Nanobody mutations at a strand and helix site on a phage tail assembly protein

The site on this Paracoccaceae phage tail assembly protein posed a mixed chemical problem. A strand near the N-terminus offered backbone groups for hydrogen bonding, while the neighbouring helical surface was largely nonpolar, with charged residues at its edges. All structures were modelled, and whether a mutation strengthened, weakened or maintained binding was assessed by computation rather than measurement.

Target sequence: MAQVLLSRPILRGKTEIAALTLREPGAGEMRGLKLFDILQMDVSALIRLIPRISDPGLSEAEVAGLGPADIAKLGVAVVGFFDGAALTGPDTPTT

Starting nanobody: EVQLVESGGGVVQPGGSLRLSCVASRIDYRLNKVAWYRQTPGNQRDWLATIILSIRPTYADSVKGRFTVSRDNAKNTVYLQMNSLRPEDTALYYCRDDLSDYWGQGTLVTVSS

In silico complex, binder last:
């Protein structure tokens, strides 16, 4: 898992979400997305993936409303789950 | 609750070397963006270096060429290799997770003859 402190909290009416925990996505949670886009921090792919793996859970609209610093932090956390596997995909040697 | 833990500090002579380590207190916690800082008494923490994932790190001018940050992906550990140490490098050294703003408690490095 990875935790991210948001620079600008997400507002939900009177409630603020200031921090997120992201879990490692399973293959099912990446359905409909391209691994290449996720690994390149494609913002459209991140907006779709992050809601599926965040705690507290977010909507796509909430992720789409993040500022550039916060979406970049989340992108680093997401790509970090692929660390070691990002070189060649599923047949990357384990070491 | 997650805490960062630095280790590897100690006493070395000028010109010597040390390698500091940074780990998370939980095995399942990923260190994705880590920065190293140091602090002397009465001063603010000075940024030294940042590494993002396993990508080429960036350095403060005061340590370029002497300090190297690296990440061991298999051990989920970030290292600060300090070479050509000088007395002015004496400080408490911290790692920080730049995504969550978690800090370690620091490891002391003393450079003296």

Numbering is sequential along each chain rather than by an antibody scheme. The starting design was the first lead, and each step was made on and compared with the current lead.

Step 1. The Arg26Phe and Tyr29Val variant was predicted to bind far less avidly than the current lead. Both CDR1 residues had rested on the target's Met1, with Tyr29 also covering Ala2 and Gln3. No reliable pose emerged. Valine may have been too short to replace the ring, although Phe26 could also have contributed.

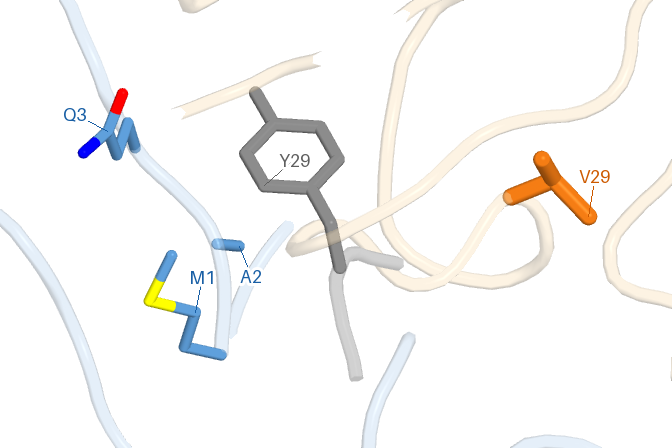
Tyr29Val overlaid on the lead's pose near target Met1, Ala2 and Gln3, with the old side chain gray, the new one orange and target residues blue. Here and below, any dashes link polar atoms that lie close in one sampled model; the description keeps to bonds found in a majority of the models.

Step 2. Tyr29Phe with Arg30Ser made the nanobody a much poorer binder in the model, with no dependable placement. In CDR1, Arg30 had hydrogen bonded to the backbones of target Met1 and Gly80, touched Phe81 and formed a salt bridge with Asp83. Serine lacked that reach and charge, while phenylalanine removed Tyr29's hydroxyl.

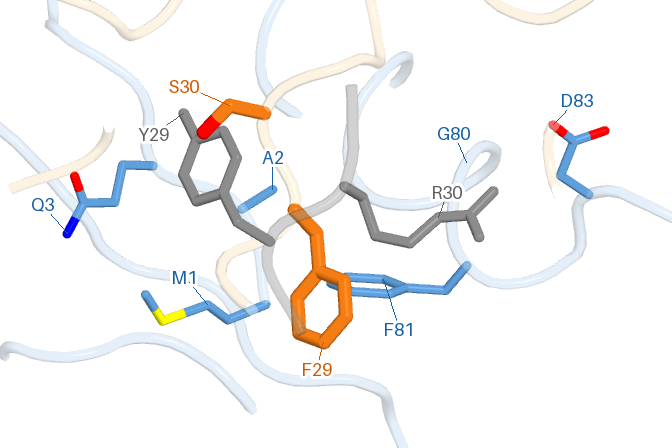
Tyr29Phe and Arg30Ser overlaid on the lead's pose near target Met1 to Gln3, Gly80, Phe81 and Asp83.

Step 3. With Tyr29Thr and Asp101Ala, the computed grip on the target was far worse. Tyr29 had covered the target's first residues, and Asp101 in CDR3 had lain against Leu5. Shortening both side chains plausibly removed packing along the strand, but the complex was too uncertain to show this.

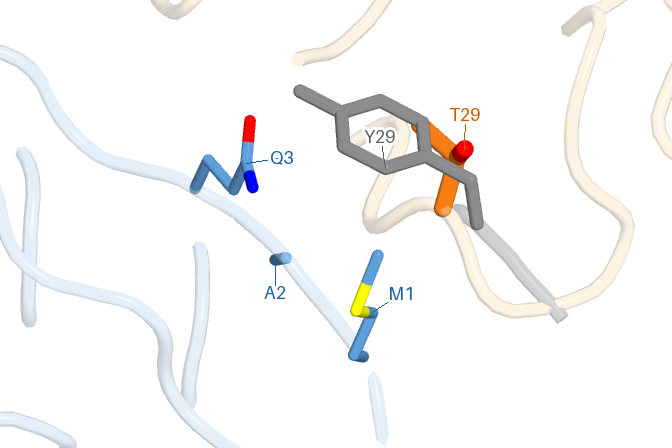
Tyr29Thr overlaid on the lead's pose near target Met1, Ala2 and Gln3.

Step 4. With Arg30Met and Tyr102Arg, predicted binding weakened sharply, and no credible pose remained. Methionine retained much of Arg30's length but could not pair with target Asp83. In CDR3, arginine replaced a ring that had both packed against and hydrogen bonded to target Gln3. Either change could have been costly.

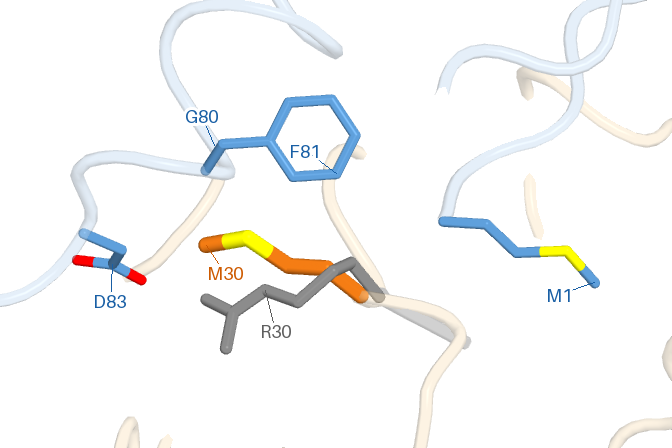
Arg30Met overlaid on the lead's pose near target Met1, Gly80, Phe81 and Asp83.

Step 5. Asp28Trp with Tyr29Leu appeared in the calculations to render the binder far less potent. Asp28 in CDR1 had made a backbone hydrogen bond with target Met1, next to Tyr29's packing. Adding a bulky ring while removing its neighbour may have disturbed the loop, though no trustworthy pose was available.

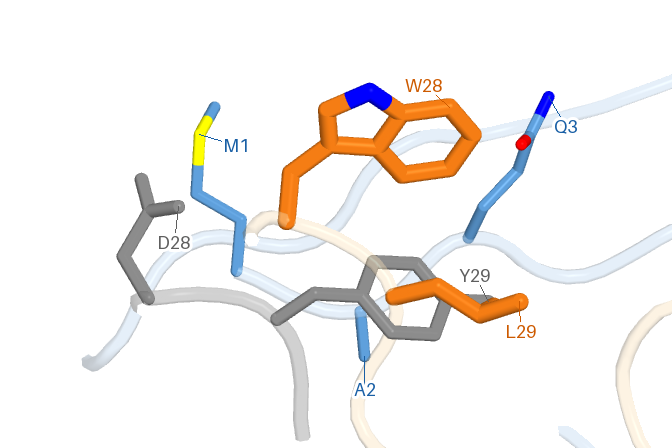
Asp28Trp and Tyr29Leu near target Met1, Ala2 and Gln3.

Step 6. Calculations indicated that Asp28Glu with Asn32Ser favored complex formation, and both CDR1 mutations were carried forward. The longer Glu28 kept the backbone bond to target Met1 and added packing against it. Asn32 had only grazed Ala2, Val76, Ala77 and Gly80, whereas Ser32 settled against Val76, perhaps because a smaller residue suited the helix surface. Tyr29 gained a hydrogen bond to the target's Gln3 backbone, while Arg30 lost its bond to Gly80. The benefit could not be assigned to either mutation alone.

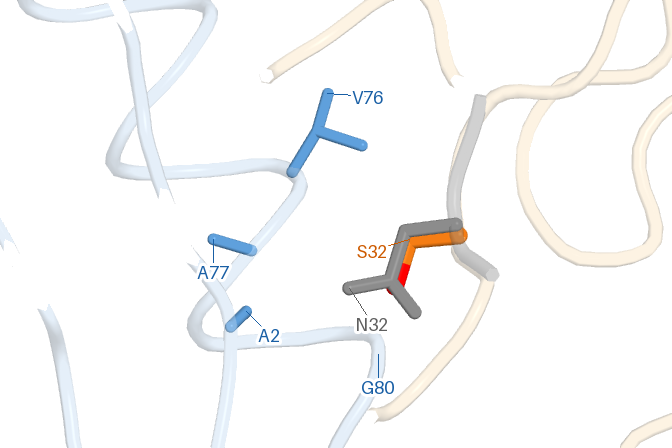
Asn32Ser near target Ala2, Val76, Ala77 and Gly80.

Step 7. The Arg30Ile and Asp101Trp variant was expected to bind much less avidly than the current lead, and could not be placed reliably. Arg30 had bonded to the backbone of target Met1 and lain against Gly80 and Phe81. Branched isoleucine may have lacked the reach, or tryptophan may have crowded target Leu5.

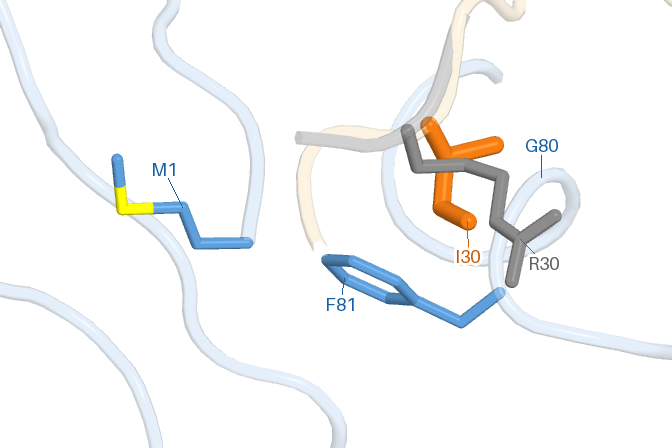
Arg30Ile overlaid on the lead's pose near target Met1, Gly80 and Phe81.

Step 8. Tyr29Leu with Leu99Tyr yielded a far poorer predicted binder, with no convincing pose. Leu99 in CDR3 had linked both parts of the site, bonding backbone to backbone with target Leu5 while touching Lys73, Val76 and Ala77. Tyrosine may have fitted badly there, and Tyr29's ring was removed as well.

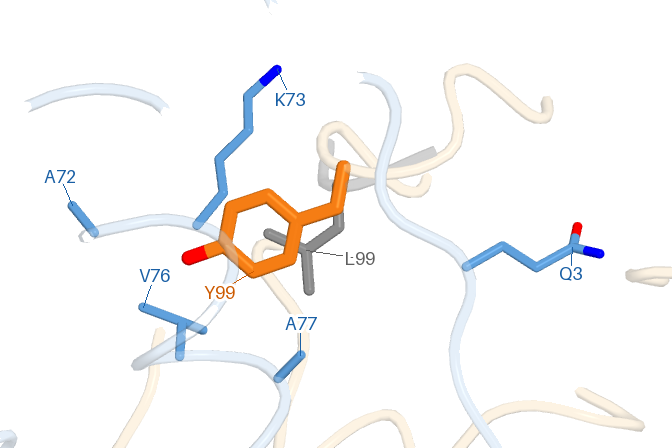
Leu99Tyr overlaid on the lead's pose near target Gln3, Lys73, Val76 and Ala77.

Step 9. With Ser100Gly and Tyr102His, the modelled grip improved, and both CDR3 mutations joined the current lead. Ser100 had merely packed against target Gln3, whereas Gly100 formed a backbone-to-backbone hydrogen bond with it. Glycine's conformational freedom may have allowed that alignment. His102 preserved the hydrogen bond to Gln3 with a smaller polar ring. Their separate contributions were unresolved.

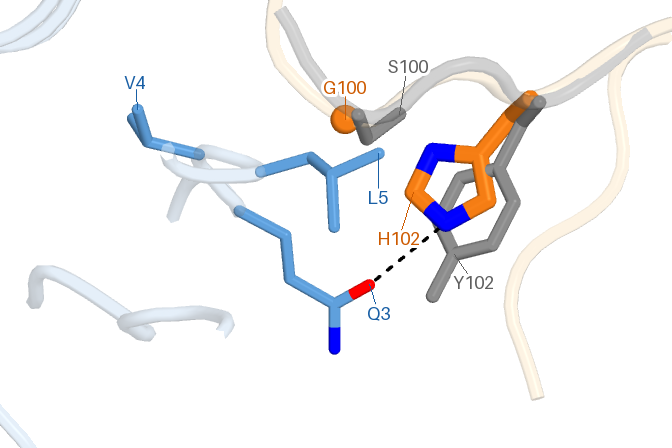
Ser100Gly and Tyr102His near target Gln3, Val4 and Leu5.

Step 10. With Ser32Val and Leu53Phe, computed binding fell steeply. Ser32 had touched target Val76, and Leu53 in CDR2 had packed against Val76 and Val79. No secure pose was found. Although both replacements were hydrophobic, their added bulk may have held the binder away from the helix.

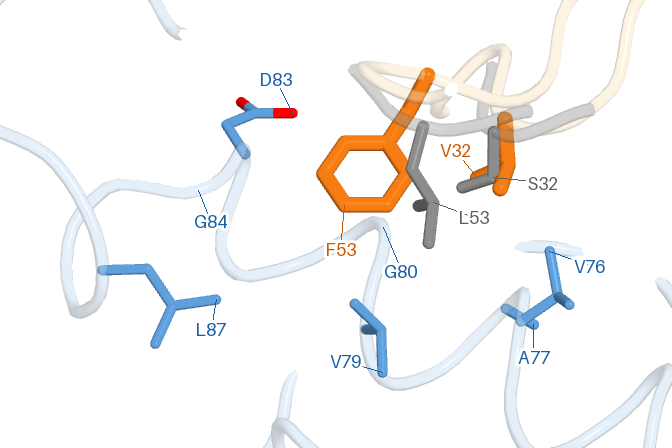
Ser32Val and Leu53Phe near target Val76, Ala77, Val79 and Gly80.

Step 11. Tyr29Met with Leu53Ile was predicted to leave the binder much less potent, and its placement was uncertain. Methionine removed the ring that had covered target Met1 to Gln3. Isoleucine kept leucine's size but moved its branch toward the backbone, possibly altering the fit against target Val76 and Val79.

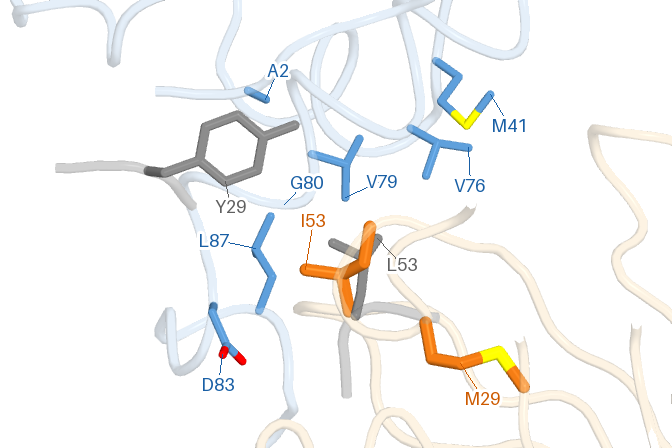
Tyr29Met and Leu53Ile near target Ala2, Val76 and Val79.

Step 12. Calculations indicated that Ser32Leu with Leu99Phe strongly disfavored complex formation. Both original residues had touched target Val76, so the pair added bulk over the same patch. Crowding was a reasonable inference, although the model gave no reliable arrangement to inspect.

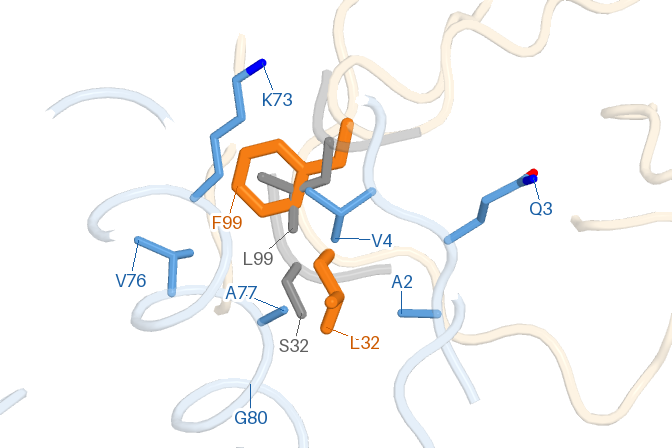
Ser32Leu and Leu99Phe near target Lys73, Val76, Ala77 and Gly80.

Step 13. The Ile52Tyr and Leu99Gln variant was expected to bind far less avidly, and lacked a credible pose. Ile52 in CDR2 and Leu99 had both presented aliphatic surfaces to target Val76. Glutamine introduced polarity without much bulk, suggesting, alongside the aromatic replacements, that position 99 might depend on both shape and hydrophobicity. Tyr52 remained an alternative cause.

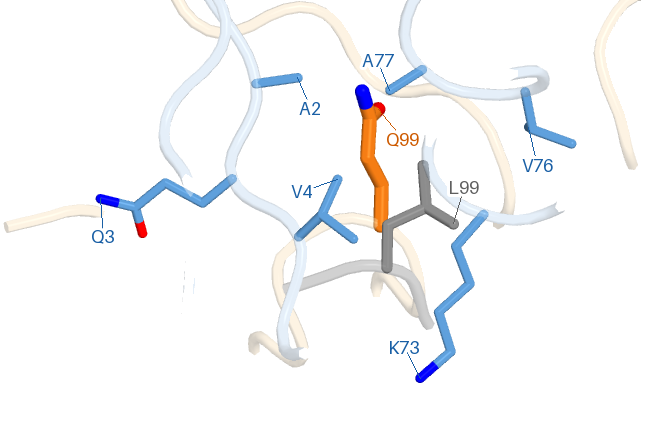
Leu99Gln overlaid on the lead's pose near target Lys73, Val76 and Ala77.

Step 14. Ser54Gly with Gly100Arg produced a much poorer binder in the calculations, without a dependable pose. Ser54 in CDR2 had only brushed target Gly84, whereas Gly100 had bonded to the Gln3 backbone. Arginine may have obstructed that close approach, or the new glycine may have loosened CDR2.

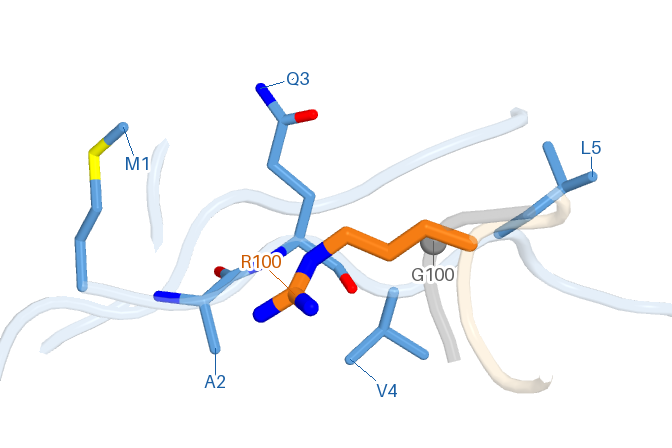
Gly100Arg overlaid on the lead's pose near target Met1 to Leu5.

Step 15. With Arg26Met and Lys33Val, the predicted grip was about the same, and the current lead was retained. Met26 packed against target Met1 as arginine had, and Val33 in CDR1, like lysine, scarcely reached Val76. Neither positive charge therefore seemed essential. Glu28 lost its packing on Met1, and Ser32 and Ile52 lost theirs on Val76, yet the outcome did not reflect these losses.

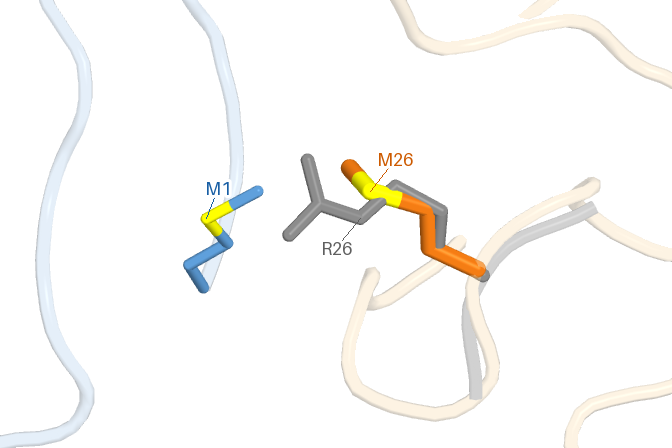
Arg26Met beside target Met1.

Step 16. With Lys33His and Ser54Phe, modelled binding weakened greatly. His33 remained marginal to target Val76. Phe54 gained packing on Val79, but Leu53 lost contact with Val76 and Glu28 no longer packed on Met1. The new ring may have displaced established contacts, although the larger set of losses in the previous step had been tolerated.

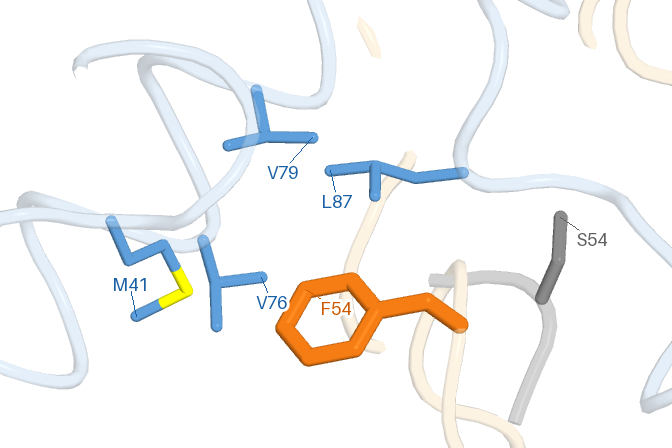
Ser54Phe near target Met41, Val76, Val79 and Leu87, with the old binder laid onto the new pose.

Step 17. Glu28Phe with Ser54Thr was computed to render the binder far less potent, with no reliable placement. Glu28 had combined packing and a backbone bond at target Met1, while Ser54 had been peripheral. Like tryptophan earlier, phenylalanine may have suited position 28 poorly, although threonine's contribution was unknown.

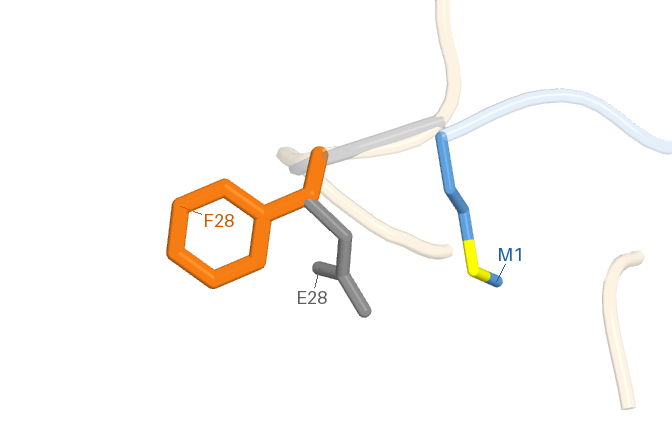
Glu28Phe overlaid on the lead's pose beside target Met1.

Step 18. Calculations indicated that Arg30Phe with Asp101Glu heavily disfavored the complex, leaving its geometry unresolved. Phenylalanine could offer packing near target Gly80 and Phe81 but could not reproduce Arg30's salt bridge with Asp83. Glutamate kept Asp101's charge while lengthening the side chain beside target Leu5, which might also have mattered.

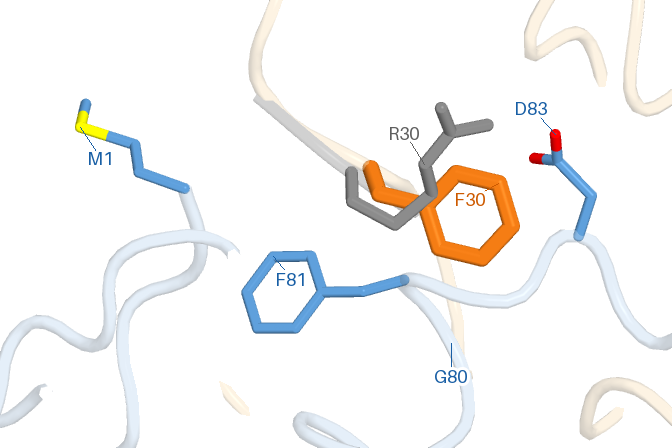
Arg30Phe overlaid on the lead's pose near target Met1, Gly80, Phe81 and Asp83.

The best design overall came from step 9 and carried Asp28Glu, Asn32Ser, Ser100Gly and Tyr102His. It was predicted to bind better than the starting nanobody, with moderate confidence in its interface.

Final nanobody: EVQLVESGGGVVQPGGSLRLSCVASRIEYRLSKVAWYRQTPGNQRDWLATIILSIRPTYADSVKGRFTVSRDNAKNTVYLQMNSLRPEDTALYYCRDDLGDHWGQGTLVTVSS

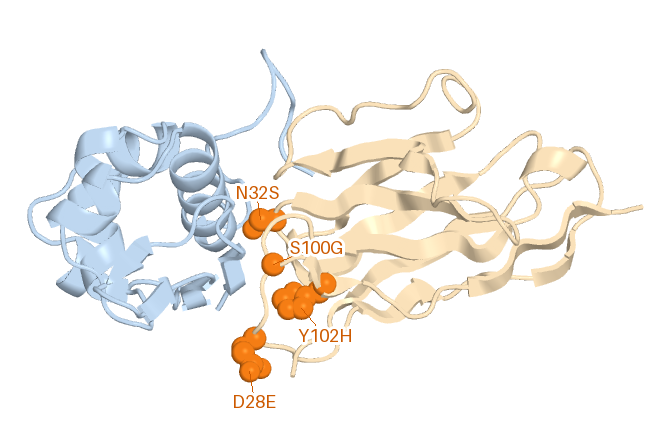
The final complex, with the target pale blue, the binder pale orange and side chains differing from the start as orange spheres.

The predictions favored a binder that followed the target's N-terminal backbone, with main-chain hydrogen bonds from Glu28 and Arg30 to Met1, Gly100 to Gln3, and Leu99 to Leu5. They favored tyrosine at binder position 29, aspartate at 101 and a polar ring at 102 along that strand, and a long, positive side chain at 30 to reach target Asp83. Against the helix around target Val76, they favored a small residue at binder position 32 and aliphatic residues at 52, 53 and 99. Positions 26 and 33 tolerated methionine and valine together.

The changes to avoid, on these predictions, were replacing Tyr29, Arg30 or Leu99, adding bulk against the helix or at position 100, and placing aromatic rings at 28. Because every step changed two residues, these preferences remained inferences from paired mutations.